The starting design was a helical minibinder of 94 residues, set against the competence protein ComEA, a helix-hairpin-helix repeat protein from Shewanella. All structures here were computed, and every statement about binding rests on a prediction rather than a measurement.

Target sequence: MKHTVITALFTAALLSLNINIAEAKTKSPEVDVVQPQSQHQSINININTASVQELVLLNGIGESKAQAIIDYRTSHGQFDSINDLVKVKGIGTKLVEKNKGVITL

Starting binder: NHHHEEEEREQFMRQLMLRLARVIDAEPGLRPLFRVFVRTAKRLEGAPLERILRAFRRRSRGAPRRDLRRFLRLVGEIGAEVAAEQAARRAAAQ

The predicted pose of the binder on its target:
Amino acid sequence: MKHTVITALFTAALLSLNINIAEAKTKSPEVDVVQPQSQHQSINININTASVQELVLLNGIGESKAQAIIDYRTSHGQFDSINDLVKVKGIGTKLVEKNKGVITL
Amino acid sequence: NHHHEEEEREQFMRQLMLRLARVIDAEPGLRPLFRVFVRTAKRLEGAPLERILRAFRRRSRGAPRRDLRRFLRLVGEIGAEVAAEQAARRAAAQ
Repeated sequence: MKHTVITALFTAALLSLNINIAEAKTKSPEVDVVQPQSQHQSINININTASVQELVLLNGIGESKAQAIIDYRTSHGQFDSINDLVKVKGIGTKLVEKNKGVITL
Repeated sequence: NHHHEEEEREQFMRQLMLRLARVIDAEPGLRPLFRVFVRTAKRLEGAPLERILRAFRRRSRGAPRRDLRRFLRLVGEIGAEVAAEQAARRAAAQ
């Protein structure tokens, strides 16, 4: 029955309401839920540790470029700066700029 | 208004996708579905999750039903967690 609850109702319907966009700010005193678990407020992709599954989330980065990033850092060592991504084949400055807001070291 | 809504939807999708990526690292059998989902979400950049899911289901018709059910459950569970955290963050910021 627990699978039925997830499937039947509520994954699509509740999420599709997008009520959380506007109505979720109900002035609820749920400040305690906003813990300093920073993963909830800023999501960054560490190019020195990220897996292929994480790297493909970058703009303009598919599986091929994601694997190229991993291959580069494996053979040349960790990236010292975000701009060092341009050293990876197929990654130019425009692609790096497009992703700077979500990349970290 | 619409600018803030769009930013929150973008952050919702970013958090959803990143957490899903972590779970999928541990479930190699679901990686093909994750690939389809990511490509679909990128093609429909800016669309709400339900529109992305509709397109994803069309592109994943050939997948085993057990895998599809598990993948969709993961998306729903993670999406609900992210939505609840977004709501808490908005309440704290008022």

The binder sat mainly on its first two helices. From helix 1, Arg14, Gln15 and Leu18 lay against target Ile43, Met17 and Leu18 covered target Leu57, Arg22 formed a salt bridge with target Glu54, and Asp25 hydrogen-bonded to target Ser51 and Gln53. From helix 2, Arg31 and Phe34 met target Gln53, Arg35 paired with target Glu63, Val38 touched target Leu57, and Lys42 hydrogen-bonded to the target backbone.

The first round mutated binder Arg35 to Glu, and predicted binding was greatly reduced. The arginine had lain along target Glu63 in a salt bridge, whereas the glutamate variant could not be placed reliably on the target. Repulsion between the two carboxylates was a likely cause.

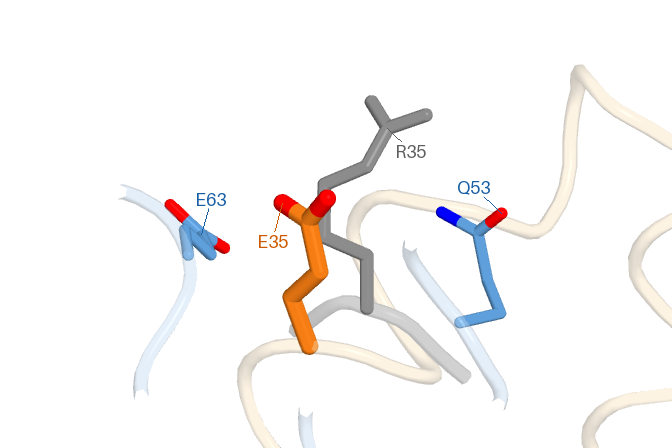
Arg35 to Glu, with the old side chain in gray, the new one in orange and target Gln53 and Glu63 in blue. In every panel, a dashed line is a polar contact in that particular model; the text follows the consensus of the predictions, so the two can differ.

Mutating binder Glu10 to Arg in helix 1 left predicted binding essentially unchanged. Neither side chain kept a contact with the target, which may explain why reversing the charge mattered so little. The starting design was retained.

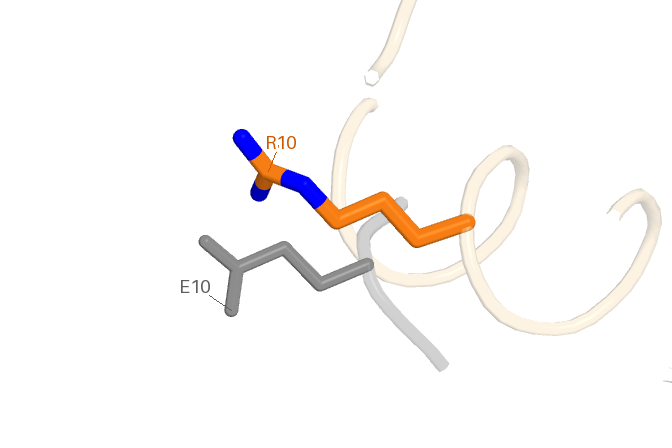
Glu10 to Arg, with no target residue near enough to show.

The next round combined binder Arg35 to His with Ala92 to Leu, and the design ranked higher. His35 gave up the salt bridge but hydrogen-bonded to target Gln53 and fitted against target Gln53, Val56 and Glu63. In the shifted pose, binder Arg39 took over the pairing with Glu63, and binder Val38 reached Val56. Position 92, in helix 4, had no lasting contact before or after, so the histidine looked the likelier contributor, though the two were not tested apart. Both mutations were carried forward.

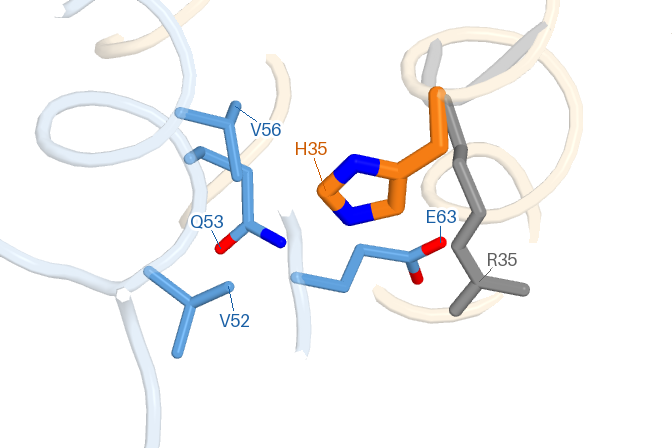
Arg35 to His among target Val52, Gln53, Val56 and Glu63, with the old binder overlaid on the new pose.

With binder Arg14 mutated to Gln, the modelled interaction got stronger. Both side chains leaned from helix 1 onto target Ile43, while the binder as a whole took a different pose. A shorter, neutral residue may have suited that hydrophobic neighbor better, but the contacts did not settle the reason. Gln14 joined the best design so far.

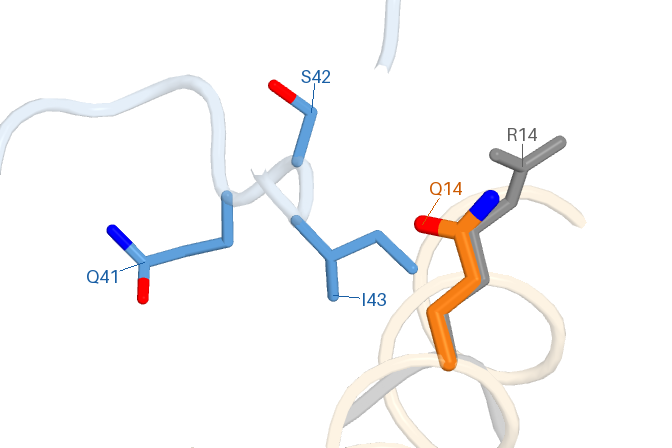
Arg14 to Gln beside target Gln41, Ser42 and Ile43, with the old binder overlaid on the new pose.

Nearby, binder Gln11 to Arg made no appreciable difference to the ranking. Glutamine had rested against Gln41 in a target loop, and arginine only grazed it, suggesting that this contact could loosen at little cost. The mutation was not kept.

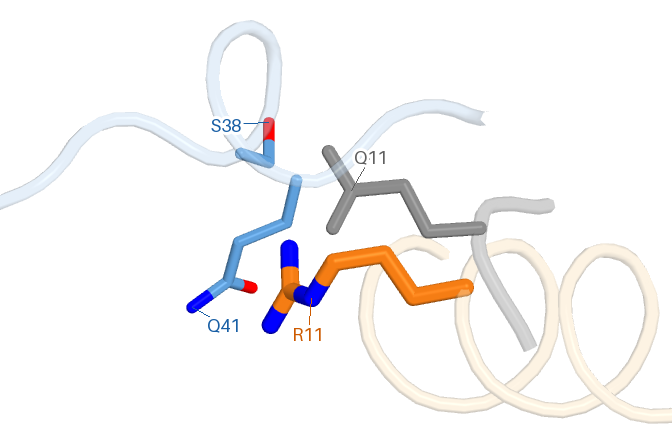
Gln11 to Arg near target Ser38 and Gln41.

Binder His35 to Thr was computed to be strongly unfavorable. Threonine lost the hydrogen bond to target Gln53 and the packing against Gln53 and Val56, and hardly reached target Glu63. Binder Val38 also came away from Val56. The short, branched side chain probably could not span the surface that the ring had covered.

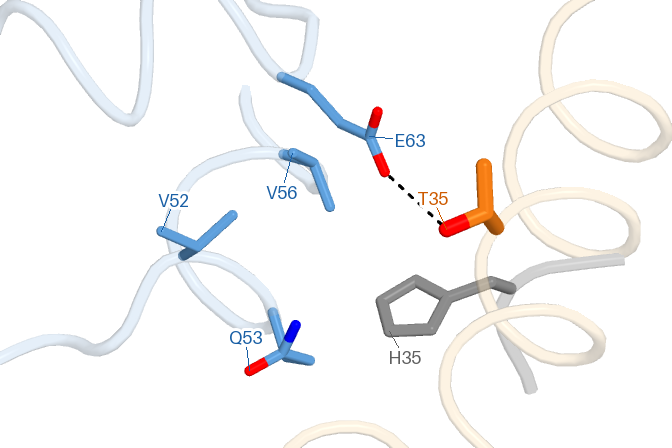
His35 to Thr with target Val52, Gln53, Val56 and Glu63.

Changing binder Leu18 to Lys reduced predicted binding. Leucine had lain across target Ile43, Glu54 and Leu57. Lysine kept Ile43, hydrogen-bonded to the backbone of target Asn44 and formed a salt bridge with Glu54, but it left Leu57, and binder Arg22 lost its packing against Glu54. The new polar bonds apparently did not repay the loss of nonpolar contact, and Leu18 stayed.

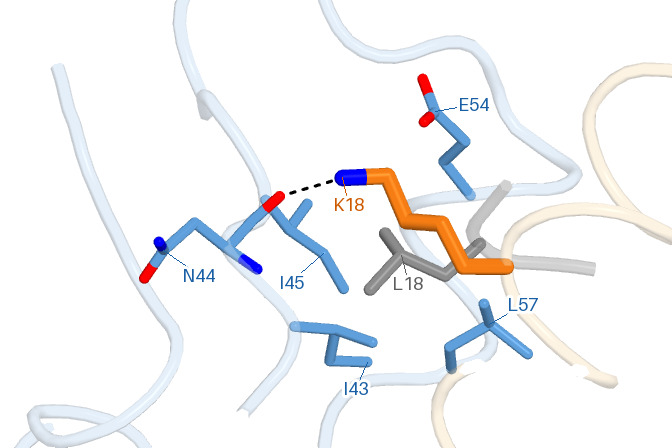
Leu18 to Lys among target Ile43, Asn44, Ile45, Glu54 and Leu57.

In helix 4, binder Ala88 to Asn ranked level with the best design so far and was set aside. Neither residue engaged the target consistently, so the added amide had no evident partner there.

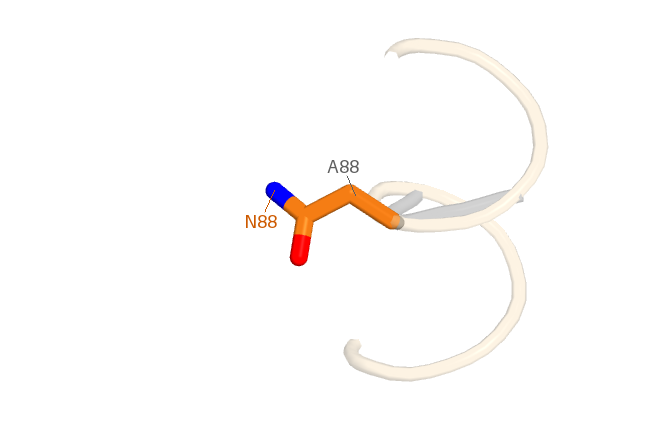
Ala88 to Asn, with the old binder overlaid on the new pose and no target residue in range.

Binder Ile24 to Ala, in helix 1, improved predicted binding. Both residues only brushed target Gln53, and the contact changes lay elsewhere. Binder Phe34 reached target Val56, and binder Asp25 regained a hydrogen bond to target Ser51. Against that, Asp25 came close to the like charge of target Glu54, and binder Arg22 lost packing against Glu54 while keeping its salt bridge. Removing bulk may have let the helices settle differently on the target. Ala24 was carried forward.

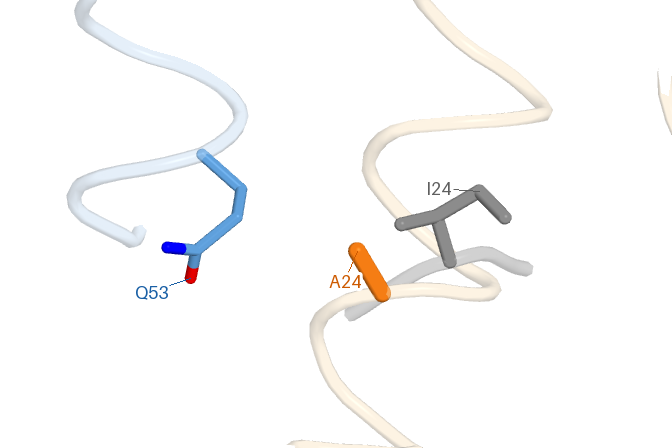
Ile24 to Ala beside target Gln53.

When binder His35 was mutated to Val, the modelled interaction got much weaker. Valine touched target Glu63 but neither Gln53 nor Val56, and the binder adopted a different pose. Like threonine, it probably lacked reach, and its side chain offered no hydrogen bond.

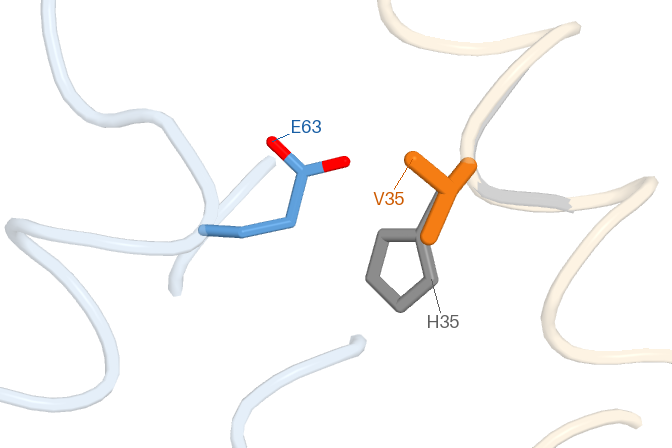
His35 to Val near target Glu63, with the old binder overlaid on the new pose.

Binder Arg69 to Ile, in helix 4, ranked lower. Arginine had only skimmed target Met1, whereas isoleucine settled against target Leu9, and binder Leu49 picked up target Leu17. These added hydrophobic contacts did not explain the decline, and Arg69 was retained.

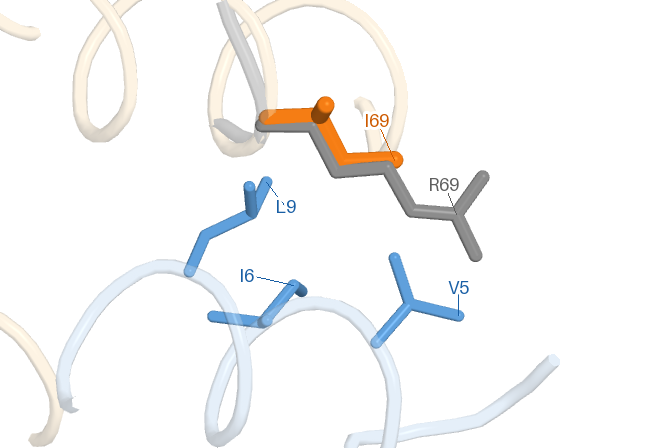
Arg69 to Ile near target Val5, Ile6 and Leu9, with the old binder overlaid on the new pose.

A round pairing binder Phe12 to Val with His35 to Arg was computed to be unfavorable. Valine lost the contact that Phe12 had made from helix 1 with target Phe10. Arginine kept the hydrogen bond to target Gln53 and formed a salt bridge with target Glu63, but it did not lie against Gln53 or Val56, and binder Phe34 lost Val56 too. Either mutation could have been responsible, and neither was kept.

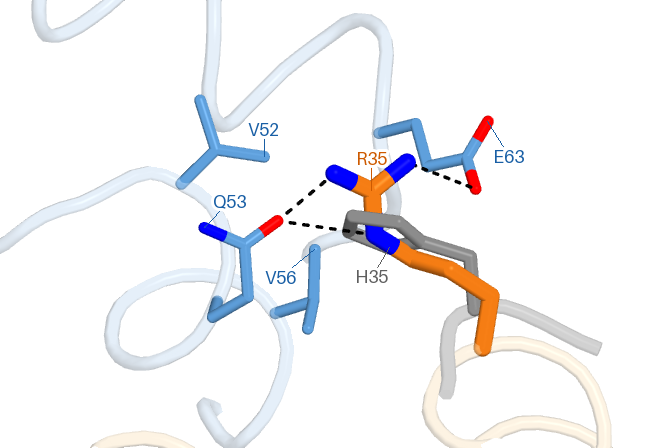
His35 to Arg with target Val52, Gln53, Val56 and Glu63.

Binder His35 to Thr was tried again, now alongside Ala24, and ranked far lower. This time threonine hydrogen-bonded to target Glu63, while binder Gln15 and Leu92 gained contacts with target Ile43 and Val31, respectively. Position 35 again lost target Gln53 and Val56, which suggested that a bond to Glu63 could not make up for so short a side chain.

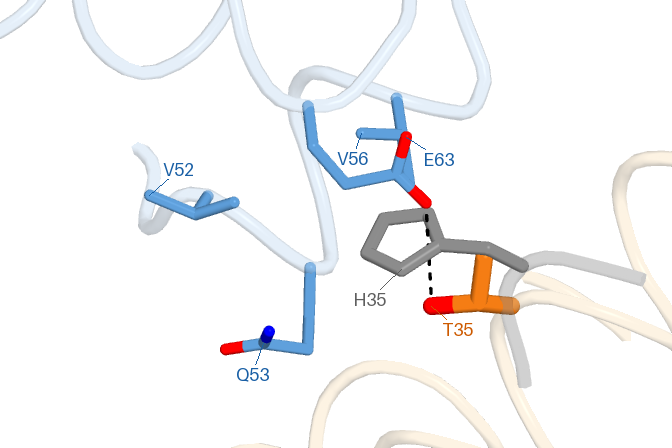
His35 to Thr in the Ala24 design, with target Val52, Gln53, Val56 and Glu63.

Predicted binding was about unchanged by binder Glu7 to Asp. The mutation shortened an acidic side chain early in helix 1, where neither version held on to the target, and it was not adopted.

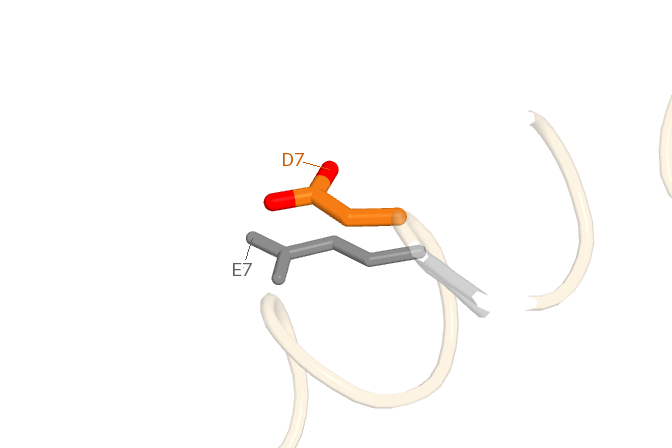
Glu7 to Asp, with the old binder overlaid on the new pose and no target residue close by.

Together, binder Leu49 to Pro and Ala80 to Ile weakened the modelled interaction. Leu49, in helix 3, had rested on target Phe10, while proline made only glancing contact with target Leu9 and Phe10. Ile80 just reached Phe10 from helix 4, where alanine had made no regular contact, and binder Val75 also moved against it. Proline may have cost packing or disturbed its helix, but its effect was not isolated. Both mutations were dropped.

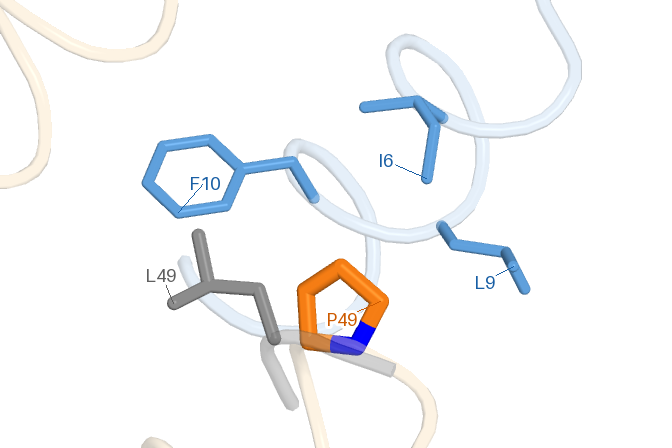
Leu49 to Pro near target Ile6, Leu9 and Phe10, with the old binder overlaid on the new pose.

Binder Gln11 to Ile with Arg73 to Tyr was computed to be roughly neutral. Isoleucine lay against target Gln41 as glutamine had, and tyrosine gave up the faint contacts of Arg73 with target Met1 and Ile6. New hydrogen bonds, from binder Gln15 to the Gln41 backbone and from binder His35 to target Glu63, brought no net gain, so the best design so far stood.

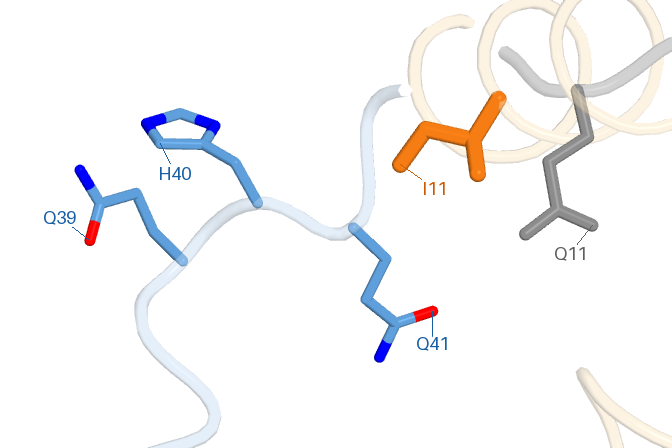
Gln11 to Ile beside target Gln39, His40 and Gln41.

After binder Ala87 was mutated to Thr in helix 4, the design ranked about the same. Alanine had been at the fringe of target Leu17 and Asn20, and threonine made no persistent contact, so there was probably little to lose. Ala87 stayed.

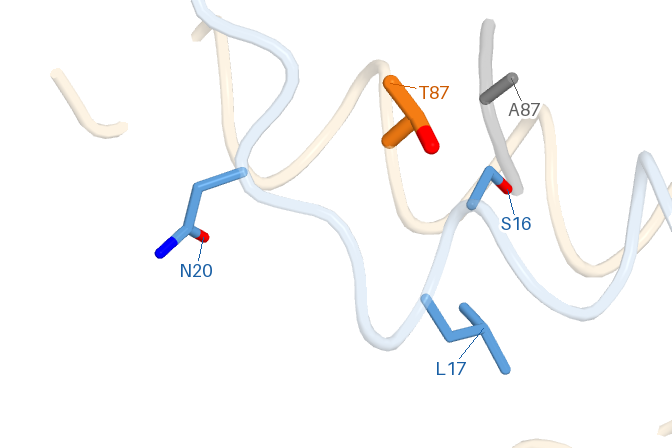
Ala87 to Thr near target Ser16, Leu17 and Asn20.

Mutating binder Asp25 to Thr and Glu50 to Ser sharply reduced predicted binding. Asp25 had hydrogen-bonded to target Ser51, and Glu50 had leaned from helix 3 onto target Phe10. Neither replacement maintained a contact, and the pose changed. Any relief from removing the charge beside target Glu54 was apparently outweighed, though the loss could not be assigned to either mutation alone. Neither was carried forward.

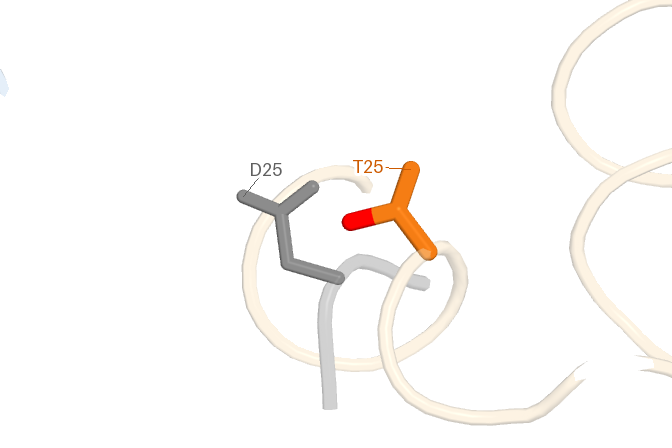
Asp25 to Thr, with the old binder overlaid on the new pose and no target residue near enough to show.

Binder Ala83 to Leu left the modelled interaction much as it was. This helix 4 position traded a marginal contact with target Leu17 for an equally marginal one with target Ile21, and the mutation was not kept.

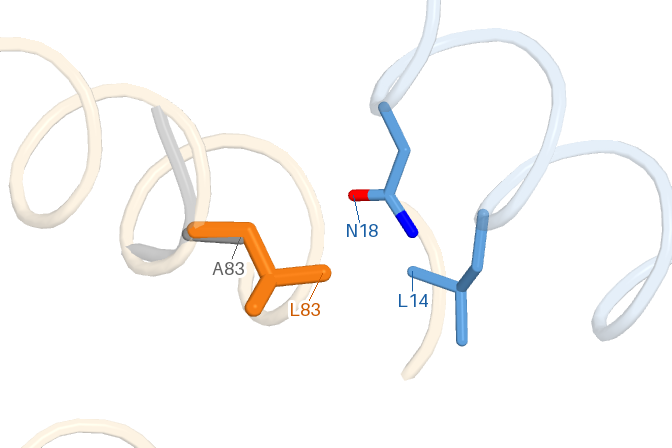
Ala83 to Leu near target Leu14 and Asn18, with the old binder overlaid on the new pose.

The best design overall carried Arg14 to Gln, Ile24 to Ala, Arg35 to His and Ala92 to Leu. It ranked far higher than the start, and its interface was predicted with confidence.

Final binder: NHHHEEEEREQFMQQLMLRLARVADAEPGLRPLFHVFVRTAKRLEGAPLERILRAFRRRSRGAPRRDLRRFLRLVGEIGAEVAAEQAARRALAQ

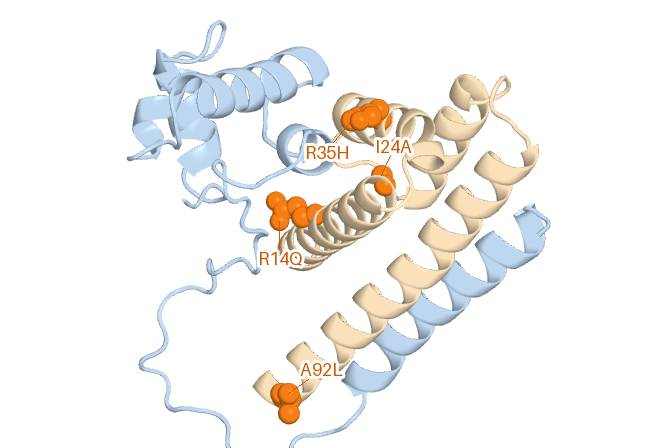
The final complex, with the target in pale blue, the binder in pale orange and side chains that differ from the start as orange spheres.

The predictions favored a binder whose first two helices covered target Ile43, Gln53, Glu54, Val56 and Leu57. The clearest preference was at binder position 35, where histidine both hydrogen-bonded to target Gln53 and reached Val56, with binder Arg39 supplying the positive charge for target Glu63. On binder helix 1, they favored nonpolar leucine over lysine at 18, neutral glutamine over arginine at 14, and small alanine over isoleucine at 24. The best model also used binder Met17, Phe34 and Val38 for hydrophobic cover, Arg22 to pair with target Glu54, and Lys42 to bond to the backbone of target Val56, Leu58 and Ile61, although these residues, like Arg39, were never varied.

Glutamate or a short, branched residue at binder position 35 was expected to hurt badly, and isoleucine at 69 was also disfavored. Keeping binder Asp25 beside target Ser51, and binder Phe12, Leu49 and Glu50 around target Phe10, looked the safer course, with the caveat that each was changed only as part of a pair. The mutations tried at binder positions 7, 10, 11, 73, 83, 87 and 88 were computed to be tolerated but offered no gain.